# Fitting a nanobody to a strand surface of a DUF4783 protein

A binder for this site must satisfy two kinds of chemistry at once. The target, a DUF4783 domain-containing protein from Cytophagia, presents a largely β-strand surface on which aromatic and aliphatic side chains lie near charged ones. The first group offers nonpolar area to bury, while the second needs polar partners to replace any water that binding displaces.

Target sequence: MKNSKNIFFTLFVLCTLCGFMSGANSREAEIAEIIRGSIKTGNAHTLAGHFERHLELVIDAEQVDFRHVGEGQAELILKNFFKKYPPKDFKYGFQGMASKVRYCTATYQVANGSNFQVYILMRVTDKDYRINTLHFKKE

Starting nanobody: QVQLQESGGGLVQPGGSLRLSCAASGTSFNPFAMGWYRQAPGKERELVASILSRRDIEYAESVEGRFTISRDNVKNTLYLQMNSLKPEDTAMYYCRDDIRGSWGQGTQVTVSS

Residues are numbered sequentially along each chain, without an antibody numbering scheme. All structures and binding changes described here come from computational prediction, and none has been measured.

In the starting model, the nanobody's CDR2 loop meets the target's charged residues, including Glu56, Asp65 and Arg123. CDR1 and CDR3 rest on an aromatic region that includes the target's Phe94, Tyr103 and Tyr119.

## 1. Candidate A33M

The CDR1 mutation A33M ranks far worse than the starting design. The binder's Ala33 lies against the target's Tyr103, and with methionine there is no reliable model of the complex. A methyl group lets the backbone approach an aromatic ring closely, so the longer side chain probably lacks room.

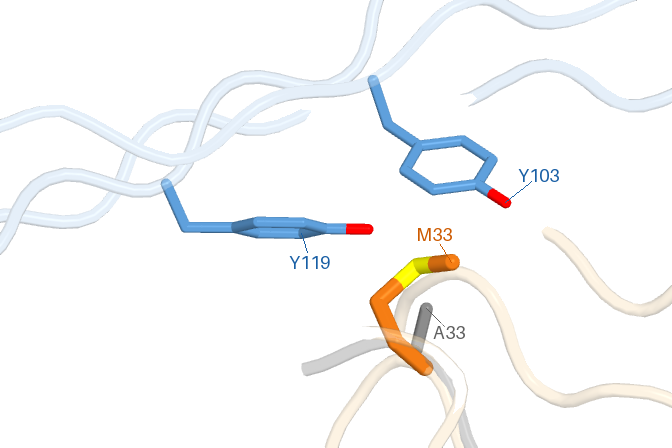
A33M is shown near the target's Tyr103 and Tyr119, with the old side chain gray, the new one orange and target residues blue. The close-ups each come from a single predicted structure, whose polar contacts are dashed; the text goes by what most predictions agree on, which may be fewer bonds.

## 2. Candidate F32S and S53I

Combining F32S in CDR1 with S53I in CDR2 gives much lower predicted affinity. The binder's Phe32 rests on the target's Tyr119 and His135, while its Ser53 touches and hydrogen-bonds to the target's Thr133. The candidate gives up both a ring and that hydroxyl, and its binding arrangement is uncertain. Either change could be responsible.

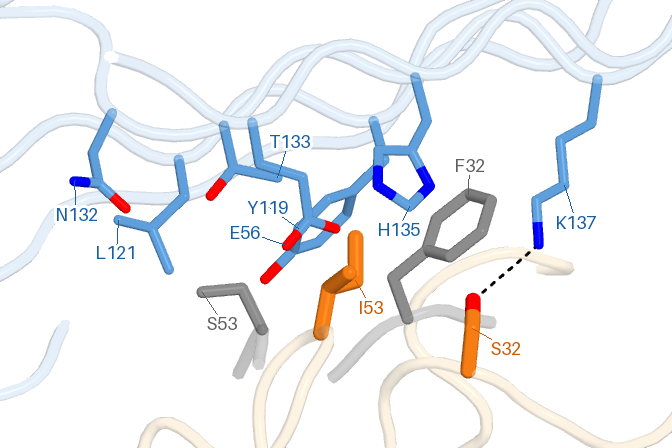
S53I and F32S appear with the target's Tyr119, Thr133, His135 and neighboring residues.

## 3. Candidate F32L and R96G

With F32L and R96G, the design ranks worse. Leucine replaces the flat ring that meets the target's Tyr119 and His135, and glycine replaces a CDR3 arginine that has no consistent target contact. No dependable complex emerges. Altered packing or a more flexible CDR3 might be the cause, but the pair cannot be separated.

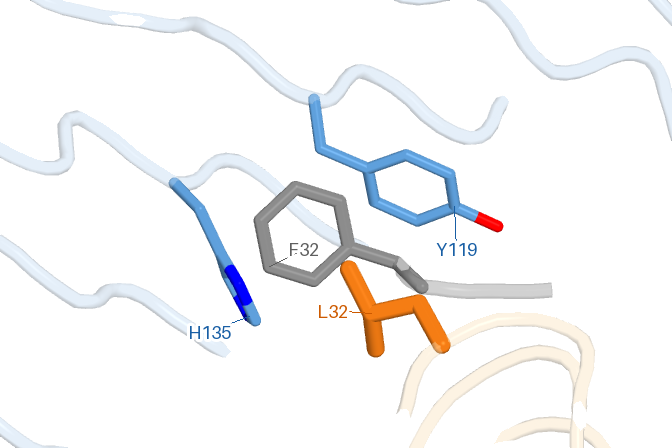
F32L is drawn beside the target's Tyr119 and His135.

## 4. Candidate R96I

R96I alone leaves predicted affinity essentially unchanged. Where the arginine had no stable partner, isoleucine just grazes the target's Ile7. The binder shifts, and its Arg55 and Asp98 gain hydrogen bonds to the target's Asn132 and Tyr103, respectively. These additions bring no net benefit, and the starting sequence remains the best design so far.

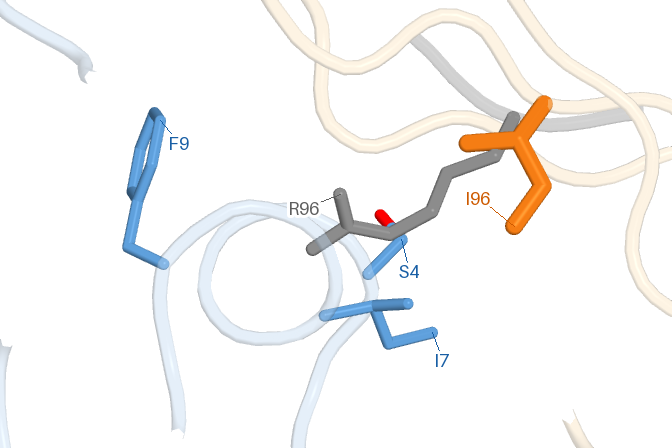
R96I is shown with the target's Ser4, Ile7 and Phe9.

## 5. Candidate I99W

Predicted affinity is lower with I99W in CDR3. The binder's Ile99 sits against the target's Phe94, Tyr103 and Thr105, a suitable setting for a branched hydrocarbon. Tryptophan is also hydrophobic, but the candidate cannot be placed with confidence. Its broad, rigid indole may be too large for this spot.

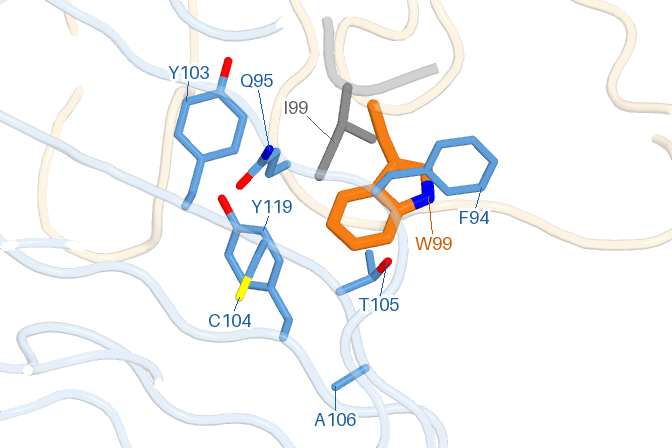
I99W is laid onto the earlier design's pose, near the target's Phe94, Tyr103 and Thr105.

## 6. Candidate F32G and I99F

The pairing of F32G and I99F ranks worse. It strips away the side chain facing the target's Tyr119 and His135 and introduces a ring at the patch around the target's Phe94. The resulting model is unreliable. A poor fit for aromatics at binder position 99 would agree with the tryptophan result, although glycine could equally be responsible by loosening CDR1.

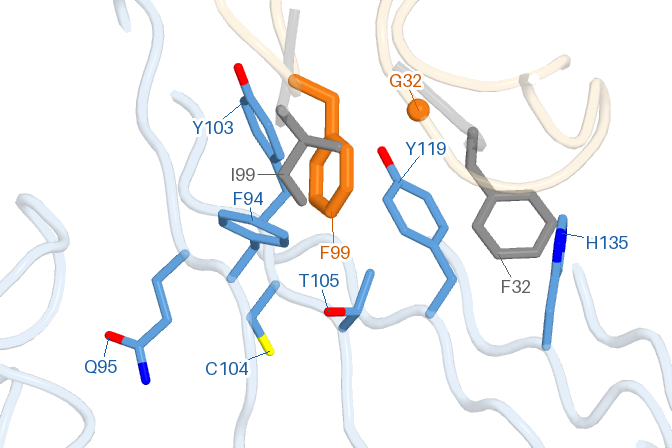
I99F and F32G appear among target residues including Phe94, Tyr103, Tyr119 and His135.

## 7. Candidate L52Y

L52Y in CDR2 makes predicted affinity much higher. The binder's Leu52 touches the target's Tyr103 and forms a backbone hydrogen bond to its Tyr119. Tyrosine preserves both interactions and also reaches the target's Ala98, Val101 and Leu121. The gain plausibly comes from the ring covering more of this nonpolar surface.

Nearby, the binder's Arg55 gains a hydrogen bond to the target's Asn132 and a backbone hydrogen bond to its Arg123, bringing the positively charged arginines close together. This candidate becomes the best design so far.

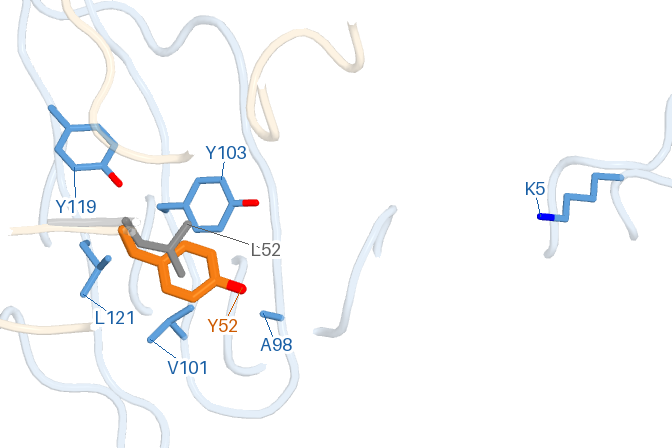
L52Y is drawn with target residues including Ala98, Val101, Tyr103, Tyr119 and Leu121.

## 8. Candidate S53T

Against the new best design, S53T ranks far worse. Threonine still touches the target's Thr133 and now meets its Leu121, but the serine's hydrogen bond to Thr133 disappears. The binder's Arg54 also loses its backbone hydrogen bond to the target's Glu56, and its Asn30 and Arg55 lose packing contacts. The added methyl group seems to disturb a closely fitted loop, even though the side chain retains a hydroxyl.

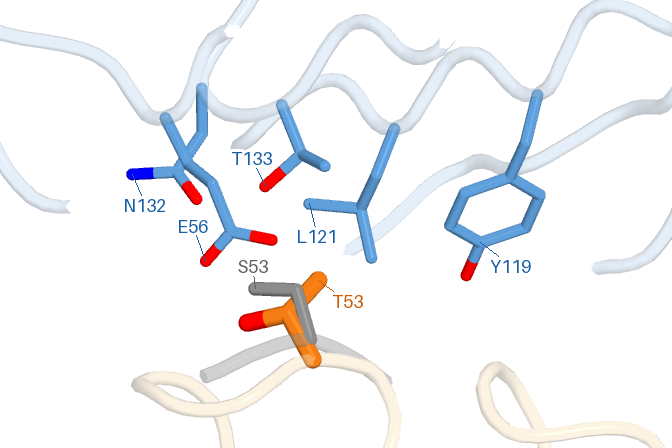
S53T is shown beside the target's Glu56, Tyr119, Leu121, Asn132 and Thr133.

## 9. Candidate Y52D and R54L

Predicted affinity falls steeply when Y52D and R54L are made together. Aspartate puts a charge where the tyrosine covered nonpolar surface. Leucine cannot reproduce the salt bridges from the binder's Arg54 to the target's Glu56 and Asp65. No credible complex is obtained, and while both changes look chemically costly, their separate shares are unknown.

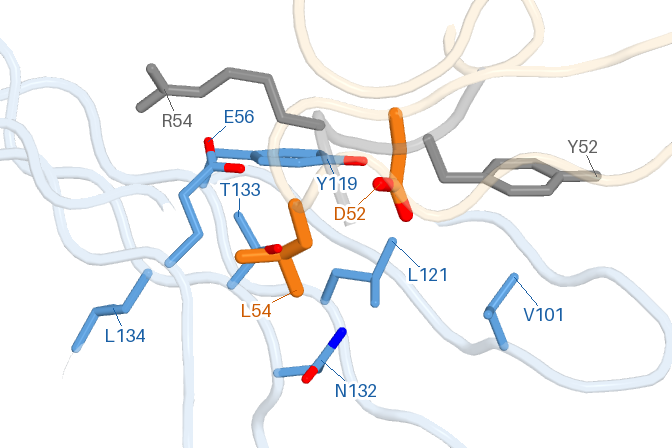
R54L and Y52D are laid onto the earlier design's pose, near target residues including Glu56, Val101, Tyr119 and Leu121.

## 10. Candidate R55H and D56N

The CDR2 double mutation R55H and D56N ranks better and is carried forward. The binder's Arg55 made extensive contacts, including hydrogen bonds to the target's His68 and Asn132, but lay near the like charge of the target's Arg123. Histidine makes fewer contacts, retaining its packing on the target's Arg67 and a hydrogen bond to that residue's backbone.

At binder position 56, asparagine exchanges a salt bridge to the target's Arg123 for a hydrogen bond. It keeps the bond to the target's Asn132 and the packing against Val101 and Leu121. Relief of charge repulsion may explain the gain, though neither mutation is tested alone.

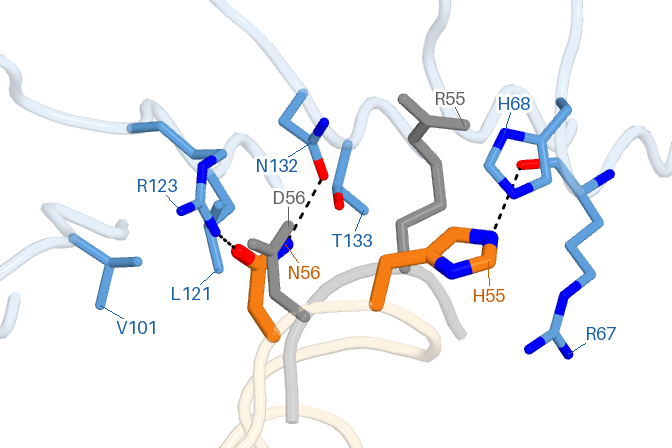
R55H and D56N appear with target residues including Arg67, His68, Arg123 and Asn132.

## 11. Candidate Y52I

Y52I gives far lower predicted affinity than the best design so far. Of the tyrosine's packing partners on the target, isoleucine keeps only Val101, and the backbone hydrogen bond moves from Tyr119 to Tyr103. The binder shifts, giving its Phe32 new contacts but breaking the hydrogen bonds from its Ser53 to the target's Thr133 and from its Arg54 backbone to the target's Glu56. Hydrophobicity alone appears insufficient here, and the ring may help hold CDR2 in register.

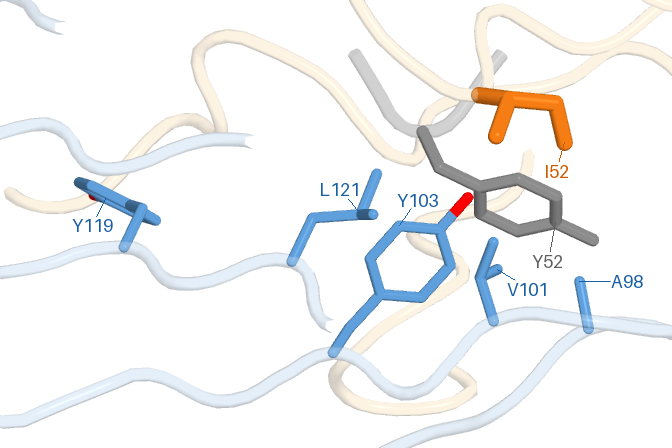
Y52I is drawn against the target's Ala98, Val101, Tyr103, Tyr119 and Leu121.

## 12. Candidate F32P

Predicted affinity is higher with F32P, which joins the best design so far. Phenylalanine at this stage contacts the target's Tyr119, His135 and Lys137, whereas proline touches only Tyr119. The contacts therefore do not explain the improvement. Proline restricts the backbone and may favor a useful CDR1 shape, something the serine, leucine and glycine in earlier pairs would not enforce.

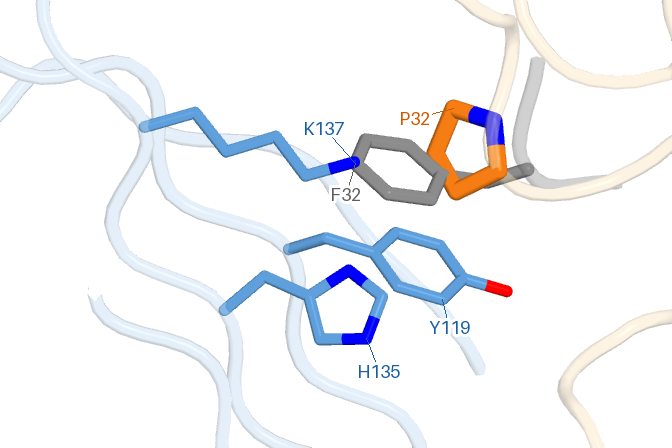
F32P is shown near the target's Tyr119, His135 and Lys137.

## 13. Candidate N56D and I99L

The candidate carrying N56D and I99L ranks worse. Aspartate restores the salt bridge to the target's Arg123 but lacks the asparagine's hydrogen bond to Asn132. Leucine retains the isoleucine's contacts and adds the target's Gln95 and Cys104. The loss could lie at either position, but a salt bridge and wider packing evidently do not guarantee a better prediction.

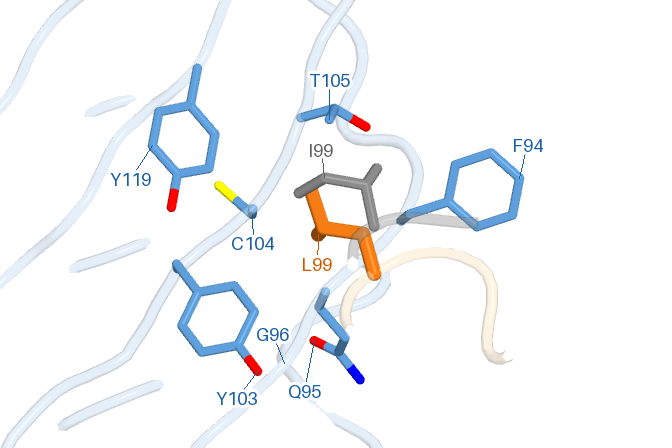
I99L appears among target residues including Phe94, Gln95, Tyr103, Cys104, Thr105 and Tyr119.

## 14. Candidate S53Q

S53Q ranks far below the best design so far. Glutamine can form hydrogen bonds, yet replacing the serine that bonds to the target's Thr133 leaves no trustworthy model of the complex. Together with the threonine result, this suggests that the position needs a very small side chain, and that polarity is not enough.

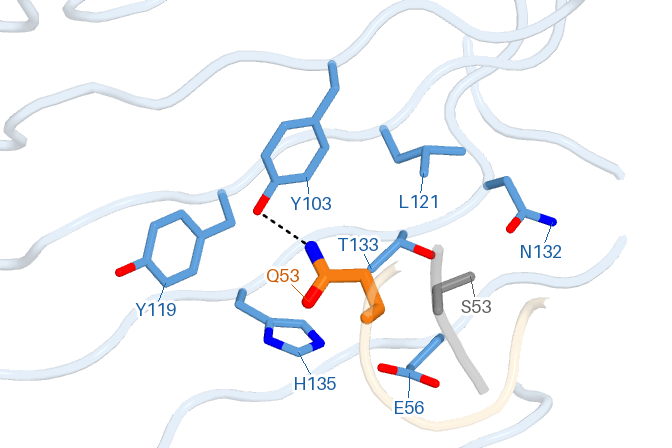
S53Q is drawn with the target's Thr133 and surrounding residues, including Glu56, Tyr119 and Leu121.

## 15. Candidate Y59I and D98S

Y59I in CDR2 and D98S in CDR3 together rank about level with the best design so far. Neither side chain at binder position 59 engages the target consistently, and both at position 98 only brush the target's Tyr103. These peripheral positions seem to contribute little, and the mutations are not retained.

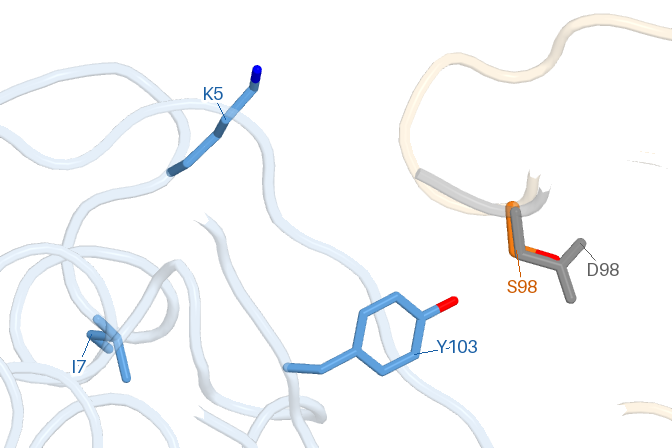
D98S is shown with the target's Lys5, Ile7 and Tyr103.

## What the target asks of a binder

The best design overall is candidate 12, carrying F32P, L52Y, R55H and D56N. It ranks far better than the starting nanobody, and its interface is predicted with confidence.

Final sequence: QVQLQESGGGLVQPGGSLRLSCAASGTSFNPPAMGWYRQAPGKERELVASIYSRHNIEYAESVEGRFTISRDNVKNTLYLQMNSLKPEDTAMYYCRDDIRGSWGQGTQVTVSS

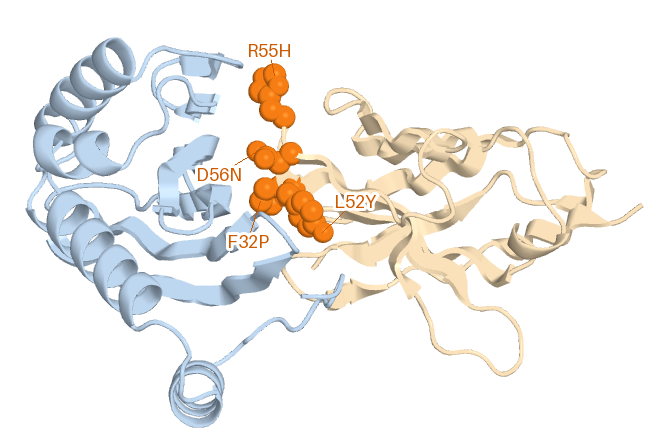
The final complex is shown with the target pale blue, the binder pale orange and the side chains that differ from the start as orange spheres.

The predictions favor an interface centered on CDR2. Binder position 52 does best with tyrosine, spanning the target's Ala98, Val101, Tyr103 and Leu121, and position 53 with a serine bonded to the target's Thr133. The binder's Arg54 complements the target's Glu56 and Asp65, although its contribution is never isolated. Near the target's Arg67 and Arg123, histidine and asparagine at binder positions 55 and 56 are preferred as a pair over arginine and aspartate.

On the aromatic side, the models favor compact binder residues: Pro32 against the target's Tyr119, Ala33 against its Tyr103, and Ile99 on the patch around its Phe94. They argue against added bulk at binder positions 33, 53 and 99, and against an aliphatic replacement for the ring at 52. Extra contacts alone are a poor guide, especially when they come at the expense of the hydrogen bonds that position CDR2.